Side-chain swaps in a nanobody against a Pseudomonas DUF695 protein

The target is a DUF695 domain-containing protein from Pseudomonas, possibly a single domain of it: MIYKGLDSISLTEKRALPFKIRIVWKYTSTGVIPERRDAIRMAEMEKLIVPAVEDKGLAKWVCTVTGGHQREWIFYAQNDEAFTARTRSALSQGGPYPIELSARRDVVLSTGSQPADNLAEVIRITPKKCVE

The starting nanobody is: DVQLVESGGGLVQPGGSLRLSCAASGDTGIILYMGWYRQAPGKQRELVATIDLGGSTKYADSVKGRFTISRDNAKNTVYLQMNSLRPEDTAVYYCNAETRNEERIYRFYWGQGTLVTVSS

Predicted complex (target, then binder):
């Protein structure tokens, strides 16, 4: 499994982005990585989607995971409807791409914590936590 | 899975009219958006019109006042009424749909395209 991603995100920023968005591209290959044709098309898609969803802080690209014959792009976002609207607009300029998008709330709350406890806290992002 | 099937393309003279249809079939879930895009030879695909679940529409400036998008939710079908056609409207027209299922998985579907030729 090949992982690229952020090491951390501030608690303040994560709370502003309470949705976790997962984009999945399933590919066929003899190995772990996609064939060159799919890799080129994945890069094309990234160039369309990532700037569109990151503009004005709607979302943040957190990690990308490759393995098991799929690639996953993980974002934190303000909400799923706005994210999908920007994705729809971006995808009109290219593709079609064989992707699915899923969304869920991913709120970071400490058991027993008060807001003052974590004003400057950062959240470590491990590969397991990112794909979880 | 979902299939989008377009129909209604063809050859028409300038000033003429065509009506495109696109029916979605299969396990669609909720169809949040349907729309039409077009691609002329050697050009990038561009938006023509979209319509959301509530009936709100959006049009490219080049087609405003001439094209009308409408939607029949009972038939999962979107229509594009194209009036006052011009040679510049010549393109392959693609139907598009964005769906969401009960698990909040969003999918984006495209039809095969239908050719519209506007020529004398």
């Amino acid at each position: 499994m090949i992982y690229k991603g952020l090491d951390s995100i501030s608690l303040t920023e994560k709370r502003a982005l309470p949705f976790k968005i997962r984009i999945v591209w399933k590919y066929t290959s003899t190995g772990v990585i996609p064939e060159r044709r799919d890799a080129i098309r994945m890069a094309e898609m990234e160039k369309l989607i990532v700037p569109a969803v990151e503009d004005k802080g709607l979302a943040k690209w957190v990690c990308t995971v490759t393995g098991g014959h799929q690639r996953e792009w993980i974002f934190y976002a303000q909400n799923d409807e706005a994210f999908t609207a920007r994705t729809r607009s971006a995808l009109s300029q290219g593709g079609p791409y064989p992707i699915e998008l899923s969304a869920r709330r991913d709120v970071v709350l400490s058991t027993g914590s008060q807001p003052a406890d974590n004003l400057a806290e950062v959240i470590r992002i491990t590969p397991k936590k990112c794909v979880e | 899975d979902v299939q989008l099937v377009e129909s209604g393309g063809g050859l028409v003279q300038p000033g003429g009219s065509l009506r495109l249809s696109c029916a979605a079939s299969g396990d669609t879930g909720i169809i949040l958006y349907m729309g039409w895009y077009r691609q002329a030879p050697g050009k990038q695909r561009e938006l023509v019109a979209t319509i959301d679940l509530g009936g709100s529409t959006k049009y490219a400036d080049s087609v405003k006042g001439r094209f009308t998008i409408s939607r029949d939710n009972a038939k999962n079908t979107v229509y594009l009424q194209m009036n006052s056609l011009r040679p510049e409207d010549t393109a392959v027209y693609y139907c598009n749909a964005e769906t969401r299922n009960e698990e909040r998985i969003y999918r984006f579907y495209w039809g095969q395209g239908t050719l519209v030729t506007v020529s004398s």

Numbering runs sequentially along each chain, not by an antibody scheme. All structures and changes in binding described here are predicted, not measured.

The nanobody's CDR3 lies across a target helix carrying D80, T84 and R88 and the strand from E100 to A103. Binder E98, R104 and R107 form salt bridges with target R88, D80 and E100, respectively, while Y106 and F108 touch both helix and strand. Outside CDR3, binder Y33, Y37 and W110 rest on target R88, S92 and P96. Every swap is in the binder, and each mutant is built on and compared with the current lead, initially this design.

The first mutant is Y106I/R107K/F108G. Y106 hydrogen-bonds to target D80, packs on T84 and L101, and pairs with the L101 backbone. R107 bridges to target E100, and F108 lies against target T87, R88, L91 and L101. The combination is predicted to be strongly deleterious. No reliable pose emerges, plausibly because removing both rings strips away much of the packing.

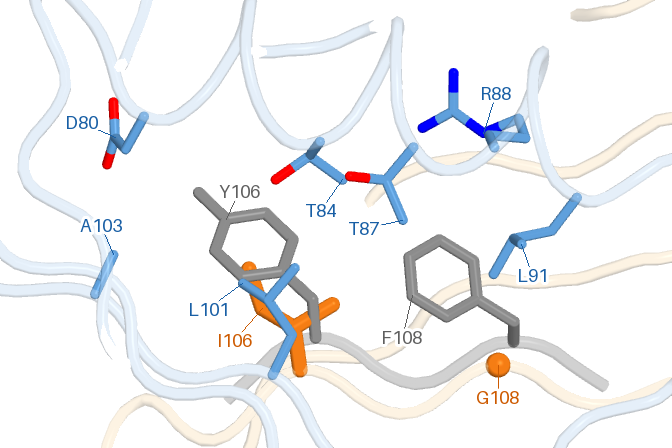
Y106I and F108G near target D80, T84, R88 and L101, with old side chains gray, new ones orange and target residues blue. The close-ups each come from a single predicted structure, whose polar contacts are dashed; the discussion ignores those that don't recur across predictions.

E98Y/I105W/F108I replaces the acid paired with target R88, the isoleucine resting on target E100, and the F108 ring. It comes out behind in the prediction. Y98 packs on target T84 and R88, W105 on L101 and S102, and I108 on I99. Binder R100 gains a salt bridge to target E81, but this and the new packing apparently do not repay the lost R88 bridge and phenyl ring.

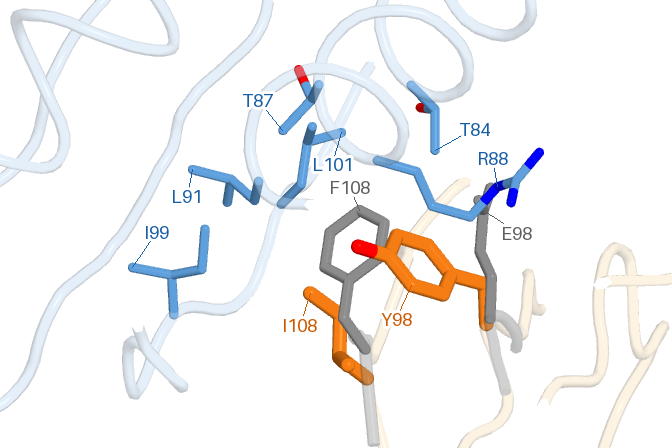
F108I and E98Y with target T84, R88, L91 and I99.

I105F/Y106F/F108L changes the residue on target E100, the tyrosine bonded to target D80, and the ring between helix and strand. The prediction puts it far behind, with no dependable pose. The swaps look conservative, but F106 lacks the hydroxyl for D80 and L108 lacks a flat face, and either loss could matter.

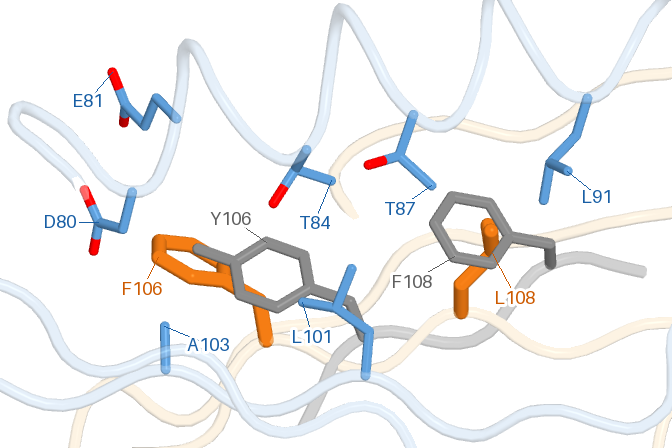
Y106F and F108L with target D80, T84, L91 and L101.

E98D/R104L alters the residues that form salt bridges with target R88 and D80. It is predicted to be beneficial and becomes the current lead. D98 keeps its bridge and also packs on R88. L104 gives up D80 but packs on target A103 and hydrogen-bonds to it, backbone to backbone. Binder R100 reaches target E81, and F108 shifts from target T87 and L91 toward T84. Closer pairing with the strand may outweigh the lost charge pair.

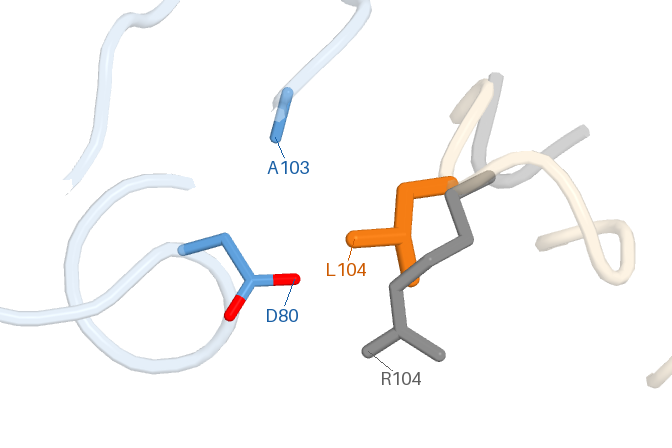
R104L with target D80 and A103.

In A97W/Y106R, the alanine has no lasting target contact, while the tyrosine touches target D80, T84 and L101. The pair is predicted to be deleterious. W97 finds no steady partner. R106 bridges to target E81 but loses D80 and brings positive charge close to target R88. Binder R100 loses E81, and L104 leaves target A103. Repulsion and competition for E81 may both contribute.

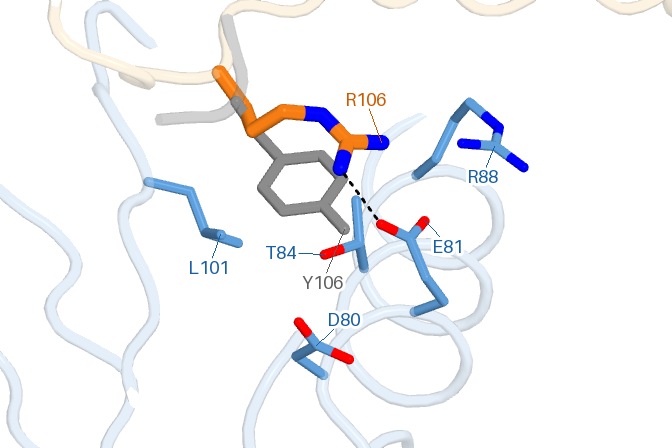
Y106R with target D80, E81, T84, R88 and L101.

N96K/I105L/R107I replaces an asparagine that grazes target R88 and both residues lying on target E100. This mutant falls far behind in the prediction and cannot be placed with confidence. Likely costs are the loss of the E100 salt bridge and a new positive charge near R88.

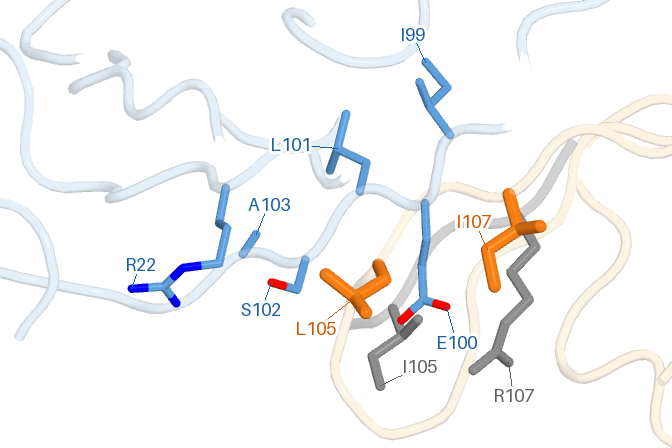
I105L and R107I, laid onto the earlier design's pose, with target I99, E100, L101 and S102.

N96W/A97D changes the same lightly touching asparagine and the alanine without a steady contact. It is predicted to be deleterious. W96 packs on target R88, L91 and S92, and binder R45 gains hydrogen bonds to the backbone of target G94 and G95, while D97 has no regular partner. These added contacts do not explain the loss.

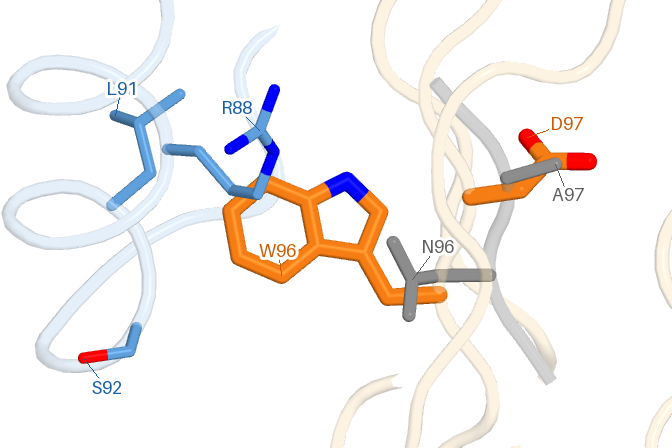
N96W and A97D with target R88, L91 and S92.

I105M/R107Y/F108A swaps both residues on target E100 and the ring that now rests on target T84 and I99. The predicted effect is strongly deleterious, and the pose is uncertain. Tyrosine cannot supply arginine's charge, and alanine probably leaves the ring's space unfilled.

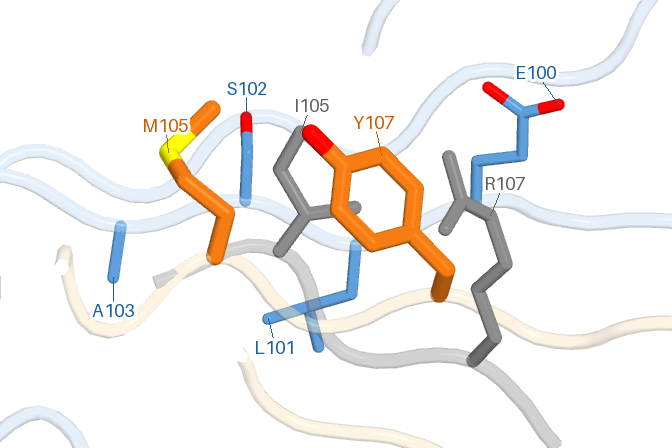
I105M and R107Y with target E100, L101 and S102.

N96L/L104I/R107G changes the residues at target R88, A103 and E100, in that order. It comes out far behind in the prediction, without a credible pose. Glycine removes the salt bridge and may loosen the stretch that pairs with the target strand, though the other swaps could share the blame.

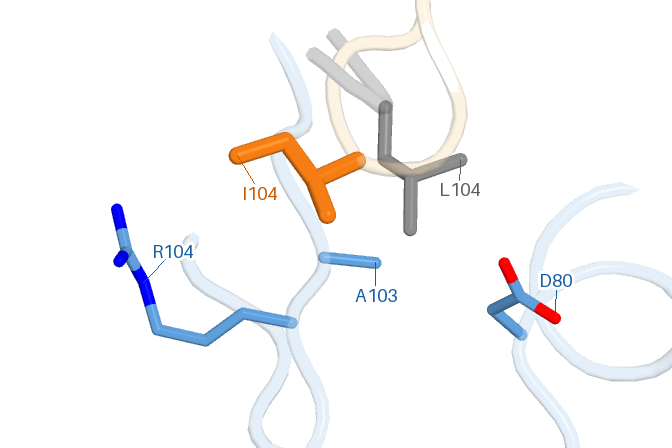
L104I with target D80, A103 and R104.

L32I is a single swap in CDR1, where the leucine makes no steady contact with the target. It comes out ahead in the prediction and is carried into the current lead. I32 makes no steady contact either, so any benefit is presumably indirect, perhaps through the shape of the loop.

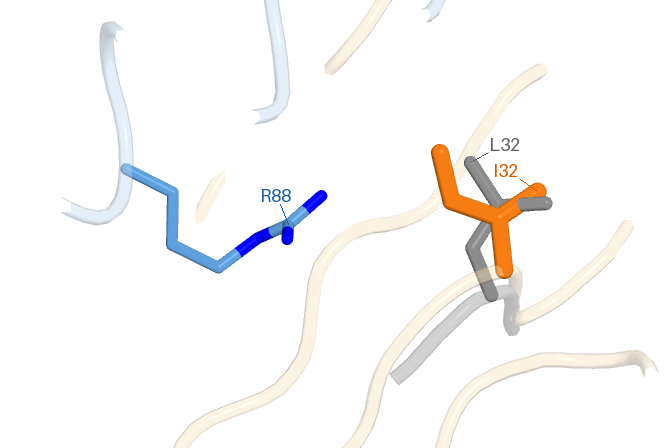
L32I with target R88.

D98E restores the original acid in place of the aspartate that packs on and bridges to target R88. The reversal is predicted to be deleterious. E98 keeps the bridge but not the packing, and binder F108 loses target T84 and L101. With the charge unchanged, the shorter side chain seems to let the loop sit more snugly.

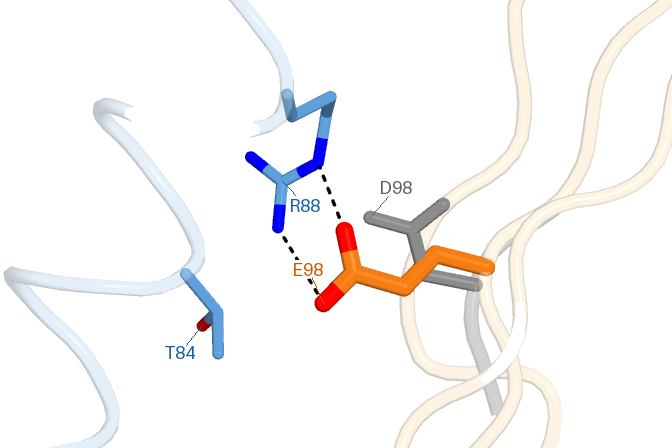
D98E with target T84 and R88.

I105K/Y106N/F108Y replaces the isoleucine on target E100, the tyrosine spanning target D80, T84 and L101, and the phenylalanine on target T84, I99 and L101. The prediction is strongly deleterious, with no trustworthy pose. Lysine could in principle pair with E100, but asparagine probably cannot cover the surface that Y106 does.

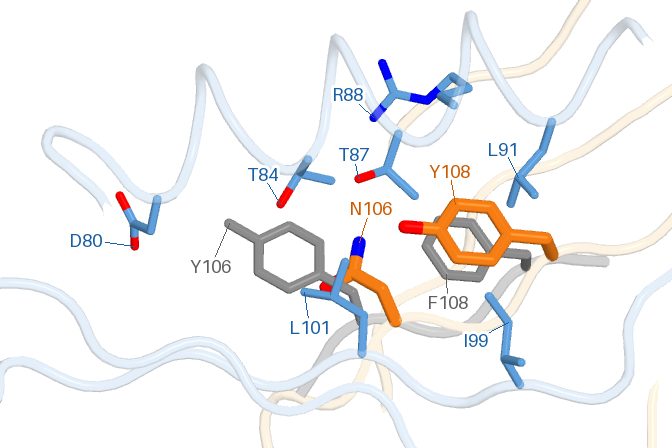
Y106N and F108Y with target D80, T84, I99 and L101.

In N96H/N101T/I105V, N96 only brushes target R88, binder N101 has no lasting contact, and I105 lies on target E100. The set is predicted to be beneficial and becomes the current lead. H96 packs on R88, V105 retains E100, and T101 stays clear of the target. The new packing may help, although tryptophan also packed from position 96 in a losing mutant, and no swap here can be credited alone.

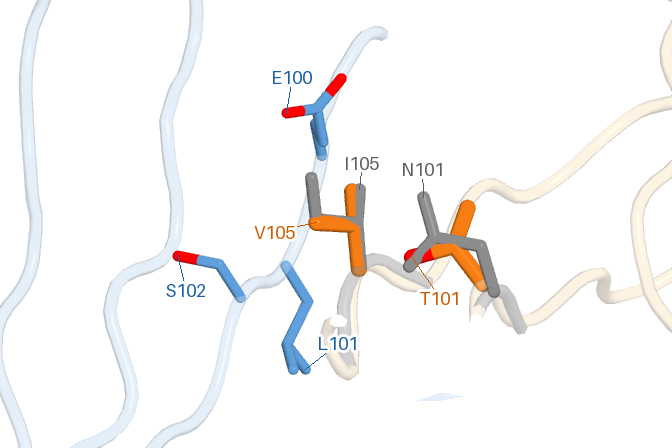
I105V and N101T with target E100, L101 and S102.

L104F/R107S changes the leucine on target A103 and the arginine paired with target E100. It lands far behind in the prediction. F104 keeps the backbone bond but not the packing, and S107 hardly reaches E100. Binder R100 also loses target E81. F108 regains target T87, R88 and L91, which apparently cannot offset the missing salt bridges.

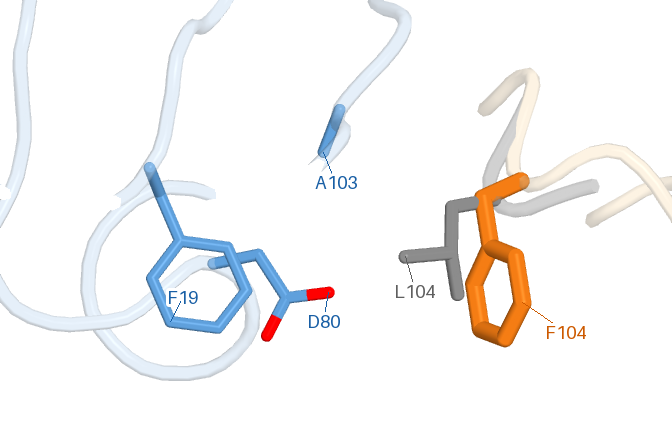
L104F with target F19, D80 and A103.

L104H/Y106W/F108Y alters the leucine on target A103, the tyrosine bonded to target D80, and the phenylalanine on target T84, I99 and L101. It is predicted to be strongly deleterious. H104 only skims the strand, and W106 keeps T84 and L101 but loses D80. Y108 hydrogen-bonds to the target T84 backbone and packs on T87, R88, L91 and L101. The lost bonds to A103 and D80 probably outweigh that gain.

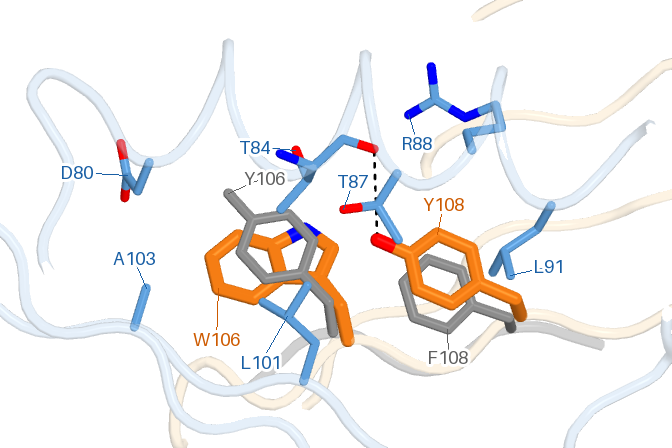
Y106W and F108Y with target D80, T84, R88 and L101.

The best design overall carries L32I/N96H/E98D/N101T/R104L/I105V. It comes out far ahead of the start in the prediction, with a confidently modelled interface.

Its sequence is: DVQLVESGGGLVQPGGSLRLSCAASGDTGIIIYMGWYRQAPGKQRELVATIDLGGSTKYADSVKGRFTISRDNAKNTVYLQMNSLRPEDTAVYYCHADTRTEELVYRFYWGQGTLVTVSS

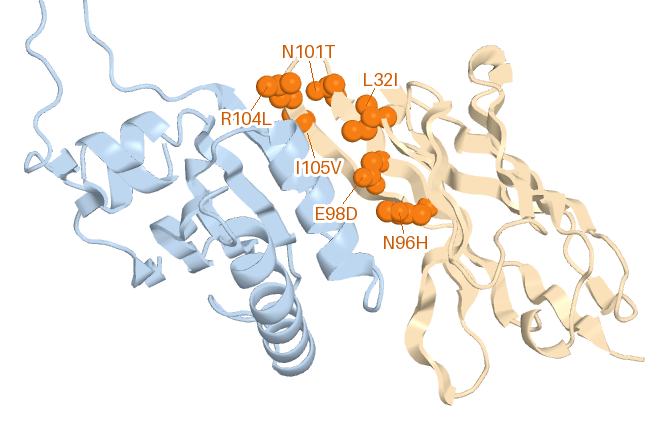
The final complex, with the target pale blue, the binder pale orange and side chains that differ from the start as orange spheres.

Against this target, the predictions favor a CDR3 that pairs with the strand backbone at L101 and A103 while covering the neighboring helix. On the binder, they favor tyrosine at 106 to pack and bond to target D80, arginine at 107 for target E100, and phenylalanine at 108 between helix and strand. Every mutant altering these positions falls behind, though always with other swaps present. Leucine at 104 and valine at 105 suit the strand, and binder R100 pairs with target E81. Around target R88, the clearest preference is aspartate over glutamate at 98, with H96 and Y33 packing alongside. Isoleucine is preferred to leucine at 32, despite making no steady contact.

The predictions argue against removing the rings at 106 and 108, neutralizing 107, or placing positive charge near target R88. They also caution against adding bulk simply to make more contacts, since every mutant that introduces a tryptophan comes out behind.